# Reading a minibinder interface, mutation by mutation

The surface this binder covers is a largely helical face of a DUF2089 domain-containing protein from Lactobacillaceae. It offers a spread of aromatic and aliphatic side chains, several charged residues and a short loop of serine and glycine. The binder, a 64-residue miniprotein, meets it with two helices and the long loop between them.

Target sequence: MDNWYQEIPEEDMNFIKKFILASGSLKQVAKDYSVSYPTVRLRLDEVIKKIGLIEKKYEDPFIVNVMRMVTSEEITYAAAKQIISLYEKEKNNE

Starting binder sequence: SPAARRNALFPLVLRNLGEFYRARYLGEGPEEEVNEDQDGEEGFSPRARAAMARALETFALLNQ

Backbone model:
């Protein structure tokens, strides 16, 4: 499986981080970047479009649910990789 | 490894952010939300607050 995480530019990654740390407040993000609110709103829209394209490219409900089990510590990441690998082999035979 | 952990957790951060955006900025009239109204959690709908809480929770795990 390709590392879809690497498809996001560093600058967009920093924006996402600041947006989350501001609890979704664009007013706070605008102050953090010393720019106007409309500027950060346009930036958010652009970043969200990129996220949506990445999600569709790598959005497979099985894979997503397996990765959620990793984040809830129900399984290890090593186990998740094995499960996904087997799943992808089955899928590729079709 | 740290890279493997990021590959597992970051997609969930992005999914929750997408849900927050749809709830906060699309589901409530997206073009009317270019101003700084509804800042902070009290200005968010219950759906938007839940999505942001999940995004923050997952992001915190990513930084451990």
């Amino acid at each position: 499986m390709d590392n879809w995480y690497q498809e996001i530019p560093e600058e967009d990654m920093n924006f996402i981080k600041k947006f989350i740390l501001a609890s979704g407040s664009l007013k706070q993000v605008a102050k953090d970047y010393s720019v106007s609110y409309p500027t950060v709103r346009l930036r958010l829209d652009e970043v969200i479009k990129k996220i949506g394209l990445i999600e569709k490219k790598y959005e497979d409900p099985f894979i997503v649910n397996v990765m959620r089990m990793v984040t809830s510590e129900e399984i290890t990441y090593a186990a998740a990789k094995q499960i996904i690998s087997l799943y992808e082999k089955e899928k590729n035979n079709e | 490894s740290p890279a493997a952990r990021r590959n597992a957790l970051f997609p969930l951060v992005l999914r929750n952010l997408g849900e927050f955006y749809r709830a906060r900025y699309l589901g409530e009239g997206p073009e009317e939300e270019v101003n700084e109204d509804q800042d902070g959690e009290e200005g968010f709908s219950p759906r938007a607050r839940a999505a942001m809480a999940r995004a923050l929770e997952t992001f915190a795990l990513l930084n451990q």

Structures and outcomes here are computed, not measured, with each mutation's effect inferred from how good the predicted interface looks. Every variant is built on the best design so far and compared with it.

## 1. L56R and F59L

In the binder's second helix, L56 rests on target I20, while F59 lies against target K17, I20 and L21. For the L56R and F59L variant, predicted affinity improves, and both mutations are carried forward.

L59 keeps the same partners. R56 still touches target I20 and adds hydrogen bonds to S23 and the backbone of I20 and L21. Arginine's greasy stem and polar tip plausibly suit this spot, though the two mutations cannot be judged separately.

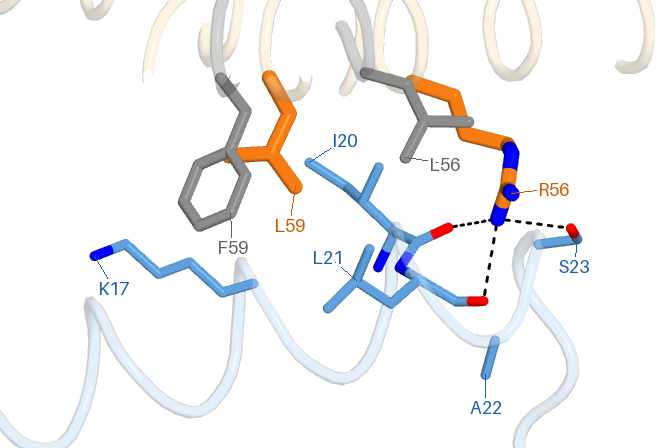
L56R and F59L beside target K17, I20, L21 and S23, with old side chains in gray, new ones in orange and target residues in blue. In every panel, a dashed line is a polar contact in that particular model; the discussion ignores those that don't recur across predictions.

## 2. A4E

A4, early in the binder's first helix, only grazes target V70 and Y77. Were the binder to take on A4E, the expected result would be essentially no change in binding.

The glutamate reaches target Y77, while binder R6 loses its hold on target Y5, so gain and loss may cancel. A4 stays.

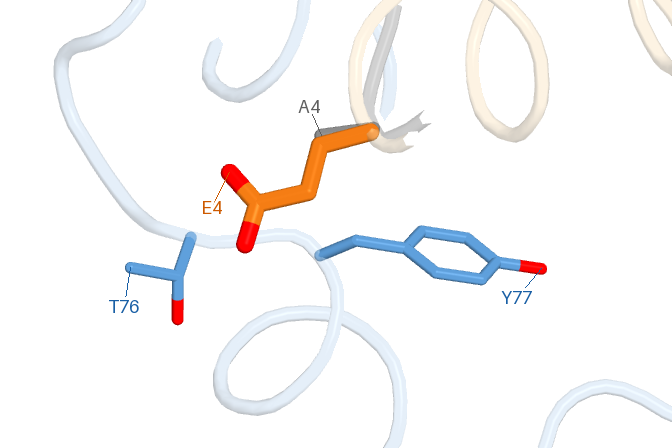
A4E near target T76 and Y77.

## 3. G18T

Binder G18 sits in the first helix, just within reach of target E55. Under G18T, the modelled affinity moves upward, and the mutation is kept.

Threonine only brushes target I48, I51 and E55, but its binder neighbor L17 now meets target I48. Replacing a flexible glycine may steady the helix and settle the nearby packing.

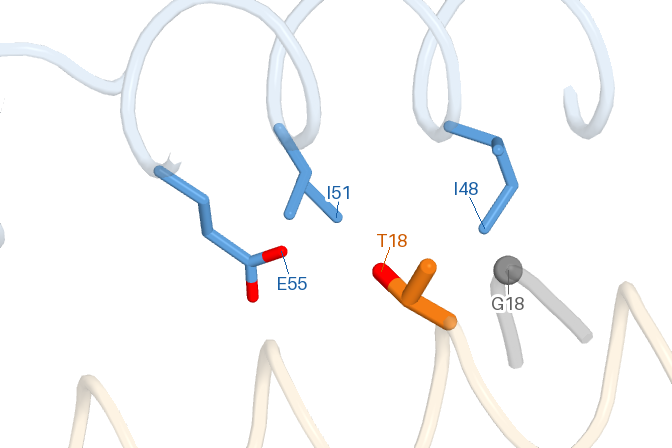
G18T with target I48, I51 and E55.

## 4. D39L

D39, in the binder's loop, lies against target S25 and K27 and hydrogen-bonds to S25 and the backbone of L26 and K27. With D39L, predicted target engagement is comparable to that of the best design so far.

Leucine makes no lasting contact with the target, and the contacts do not explain why losing those bonds costs so little. D39 is retained.

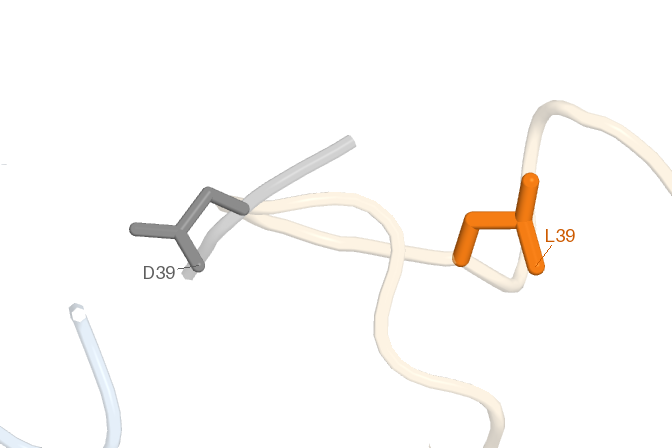
D39L, with the old binder laid onto the new pose and no target residue close enough to draw.

## 5. M52F

From the binder's second helix, M52 nestles against target F19, I20 and S23. For the M52F variant, computed affinity holds steady.

The ring keeps those partners and adds target G24, and binder E41 gains a backbone hydrogen bond to target S23. However, binder F20 and F44 lose target G24, and binder A55 loses target I20. It looks like an even trade, and M52 stays.

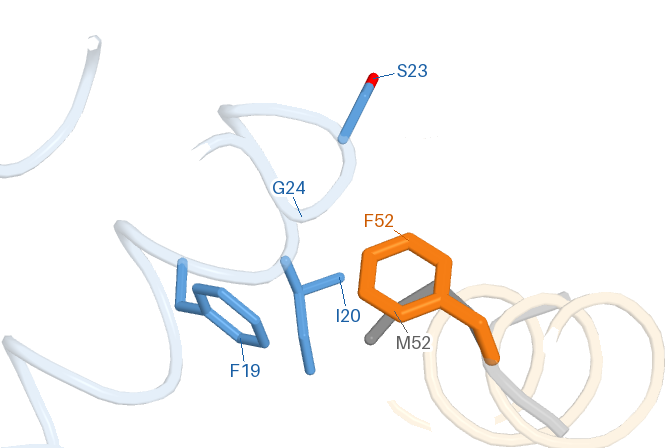
M52F among target F19, I20, S23 and G24, with the old binder laid onto the new pose.

## 6. M52N

The same binder methionine, touching target F19, I20 and S23, now becomes asparagine. Were the binder to adopt M52N, the predicted result would be a large loss of binding.

N52 reaches only target S23. A short, polar amide probably leaves the target's hydrophobic F19 and I20 poorly covered, and new hydrogen bonds elsewhere do not compensate. The mutation is dropped.

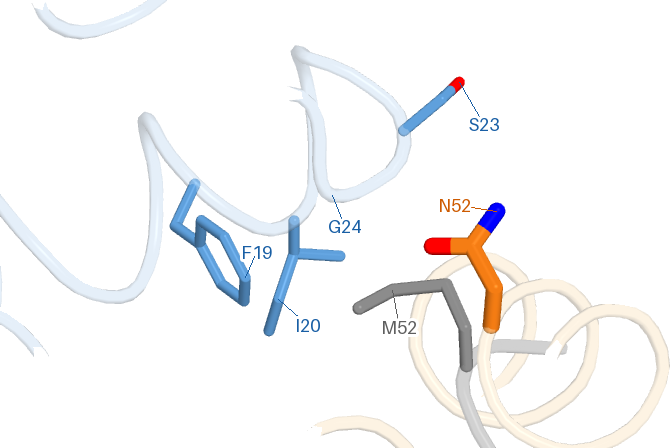
M52N with target F19, I20, S23 and G24.

## 7. D39E and F44T

In the binder's loop, D39 hydrogen-bonds to target S25, L26 and K27, and F44 covers target G24. Under D39E and F44T, the expected affinity moves downward, so neither is kept.

E39 touches only target K27, and T44 has no stable partner. Since D39L sheds the same hydrogen bonds at little cost, the missing F44 ring is a reasonable suspect, although F44T is not tested alone.

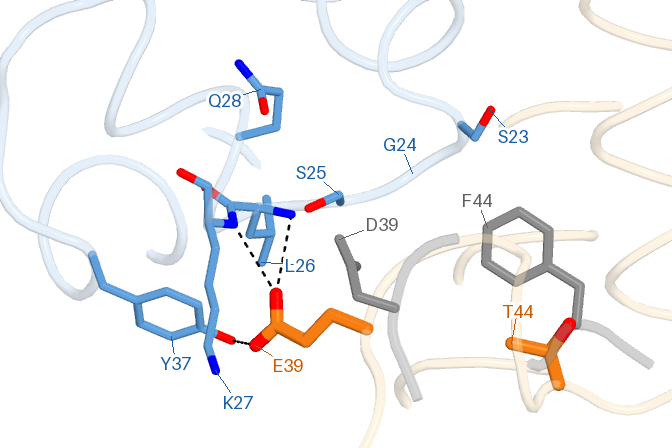
D39E and F44T near target G24, S25, L26 and K27.

## 8. A4D and Y25F

At opposite ends of the binder's first helix, A4 skims target Y77 and Y25 leans on target R41 and L44. A4D and Y25F together leave modelled engagement level with the best design so far, which stays unchanged.

D4 finds no regular partner, while F25 holds target R41 and L44 and adds L26. This suggests that the tyrosine's hydroxyl is dispensable.

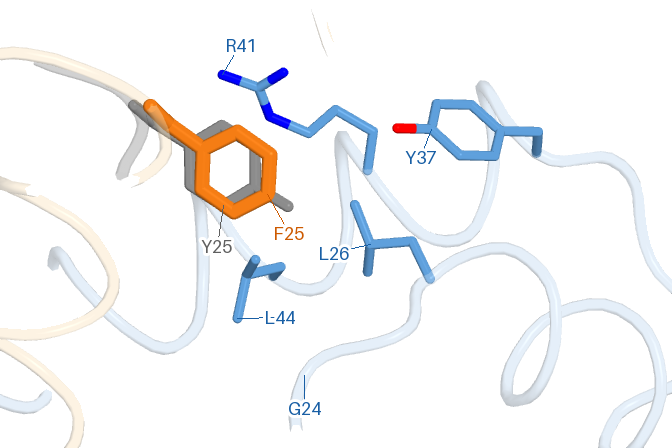
Y25F beside target L26, R41 and L44.

## 9. M52W

Binder M52, which covers target F19, I20 and S23, is exchanged for tryptophan. For the M52W variant, predicted affinity declines, and methionine remains.

W52 touches the same target residues as phenylalanine does here, and binder F20 and F44 again lose target G24. This time binder L17 also loses target F19. The double ring may be too bulky to share the patch with its neighbors.

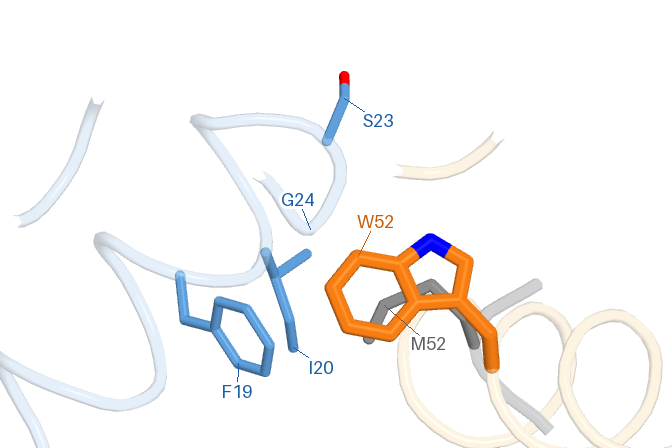
M52W with target F19, I20, S23 and G24.

## 10. R5T and Y25A

In the binder's first helix, R5 has only glancing contact with target Y77, and Y25 rests on target R41 and L44. Were the binder to take on R5T and Y25A, the computed result would be a severe loss of binding. Both are discarded.

The prediction cannot place this binder reliably, so there are no new contacts to read. Removing the Y25 ring seems the likelier cause, but R5T may contribute.

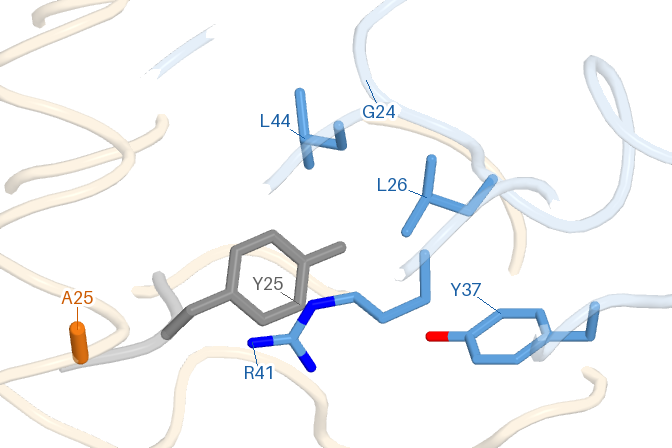
Y25A laid onto the earlier design's pose, near target L26, R41 and L44.

## 11. F20V and Y25W

Binder F20, also in the first helix, contacts target F19 and G24, while binder Y25 meets target R41 and L44. Under F20V and Y25W, the modelled affinity falls, and the pair is set aside.

W25 keeps those partners and adds target F19 and L26, but V20 scarcely reaches F19. Binder R56 also loses its hydrogen bond to target I20. Valine may be too small, tryptophan too large, or both.

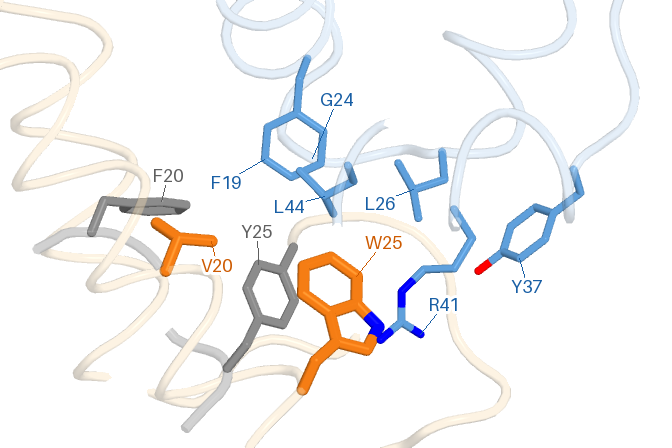
F20V and Y25W with target F19, G24, L26, R41 and L44.

## 12. P30A

P30 lies in the binder's loop and has no consistent contact with the target. With P30A, predicted engagement improves on the best design so far, and the mutation is carried forward.

Alanine has no target partner either, but further along the loop, binder E36, D39 and E41 gain contacts with target K27, Y37 and S23, respectively. Lifting proline's backbone constraint may let the loop fit more closely.

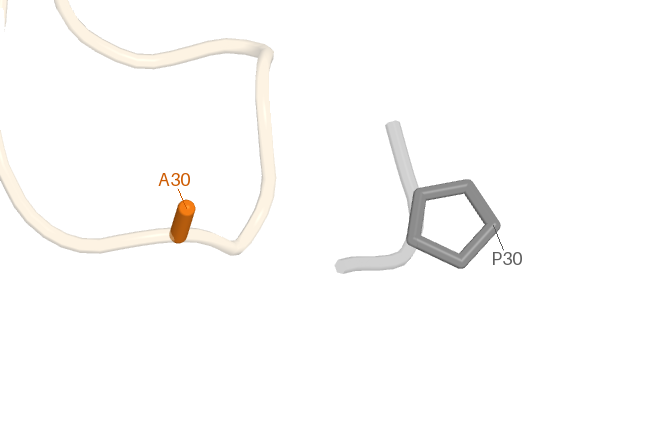
P30A, with the old binder laid onto the new pose and no target residue near enough to show.

## 13. Y21L and Y25F

Y21, in the binder's first helix, lies across target L44, D45 and I48 and hydrogen-bonds to D45. One turn on, binder Y25 touches target R41 and L44. For the Y21L and Y25F variant, computed affinity drops sharply, so both tyrosines stay.

Binder L21 contacts target F19 and I48, giving up L44 and D45, and F25 touches target L26 and L44. Because Y25F is tolerated alongside A4D, the loss of Y21's reach and hydrogen bond is the more probable cause.

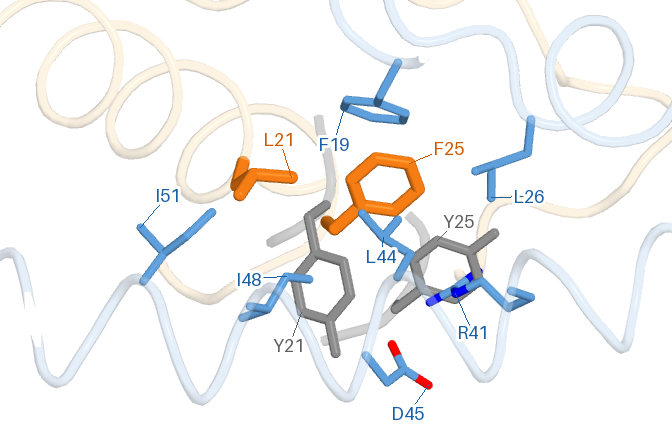
Y21L and Y25F among target F19, L26, L44, D45 and I48.

## 14. F10M

In the best design so far, F10 of the first helix sits against target Y5 and M13. Were the binder to adopt F10M, the expected result would be stronger binding. The mutation is kept.

Methionine has the same two partners. Elsewhere, binder N7 gains target N3, and binder E41 loses its hydrogen bond to target S23. A flexible side chain may fit more comfortably, but the contacts offer no clear explanation.

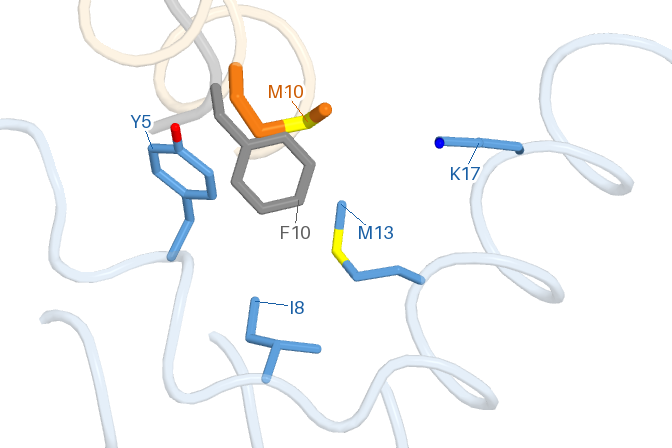
F10M beside target Y5, I8, M13 and K17.

## 15. L14Y

Midway along the binder's first helix, L14 tucks between target W4, I16 and I51. Under L14Y, the predicted affinity moves steeply downward, and leucine stays.

Tyrosine keeps all three partners and adds target Y5 and I8, yet binder N7, P11 and E36 each lose a contact. The larger, polar-tipped ring probably crowds this hydrophobic site, a reminder that touching more residues need not mean fitting better.

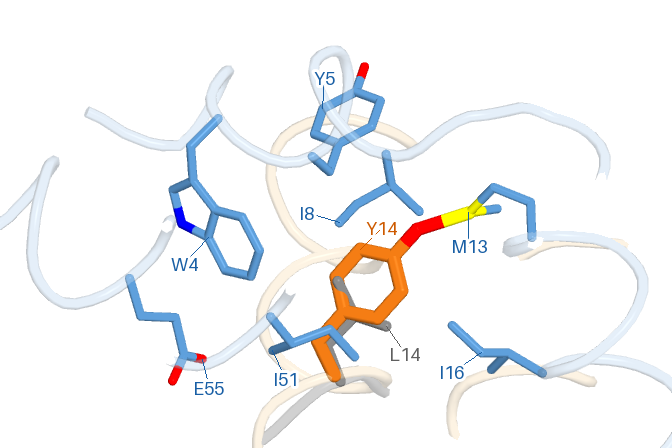
L14Y among target W4, Y5, I8, I16 and I51.

## 16. R6W and D39Q

R6, in the binder's first helix, touches target Y5 and sits near the like-charged target K17. Binder D39 now hydrogen-bonds to target S25, L26, K27 and Y37. With R6W and D39Q, modelled engagement falls far below that of the best design so far, and neither is kept.

W6 still meets target Y5, but Q39 only grazes target S25, and binder N7 loses target D2 and N3. Given the neutral D39L result, tryptophan may be responsible, though D39 could matter more once P30A is in place.

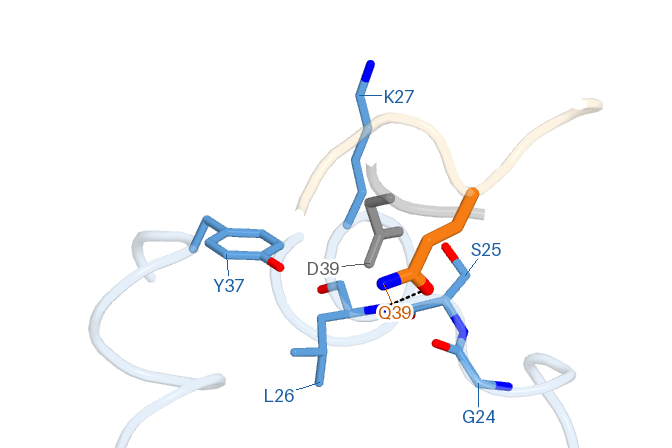
D39Q near target S25, L26, K27 and Y37.

## 17. Y25E

Binder Y25, resting on target R41 and L44, becomes glutamate. For the Y25E variant, predicted affinity declines greatly, and the mutation is dropped.

E25 forms a salt bridge with target R41 but no longer covers L44. The charge pair is apparently a poor substitute for a ring's broad packing surface, in line with the variant containing Y25A.

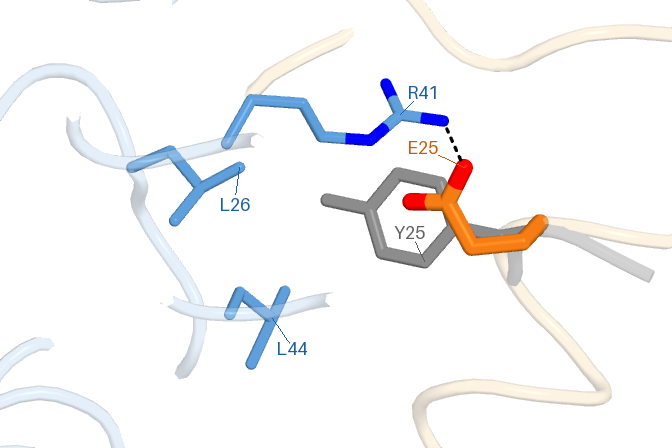
Y25E with target L26, R41 and L44.

## What this target wants from a binder

The best design overall is variant 14, which carries F10M, G18T, P30A, L56R and F59L. It is predicted to bind far better than the starting design, and its interface is modelled with confidence.

Final binder sequence: SPAARRNALMPLVLRNLTEFYRARYLGEGAEEEVNEDQDGEEGFSPRARAAMARARETLALLNQ

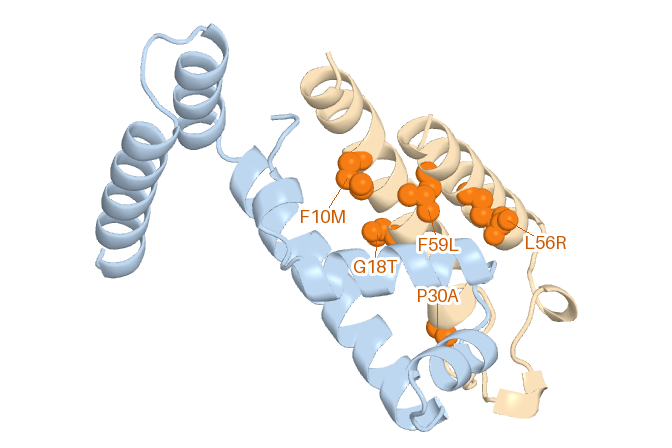
The whole final complex, with the target in pale blue, the binder in pale orange and side chains that differ from the start as orange spheres.

The predictions favor well-sized hydrophobic side chains along the binder's first helix: methionine at 10 against target Y5 and M13, and leucine at 14 between target W4, I16 and I51. They also favor a ring at 25, tyrosine or probably phenylalanine, over target R41 and L44. Paired mutations suggest keeping binder F20 on target F19 and binder Y21 hydrogen-bonded to target D45.

On the second helix, binder position 52 does best with methionine or phenylalanine over target F19 and I20. Binder R56 and L59 are favored as a pair, combining packing with hydrogen bonds to the target backbone. Binder T18 and A30 help with little or no direct contact, perhaps by shaping the helix and loop. In that loop, F44 seems worth keeping, while the evidence on D39 is mixed.

The changes to avoid, according to the predictions, are extra bulk as in L14Y and M52W, and trading hydrophobic packing for a polar or charged group, as in M52N and Y25E, even when a salt bridge comes with it.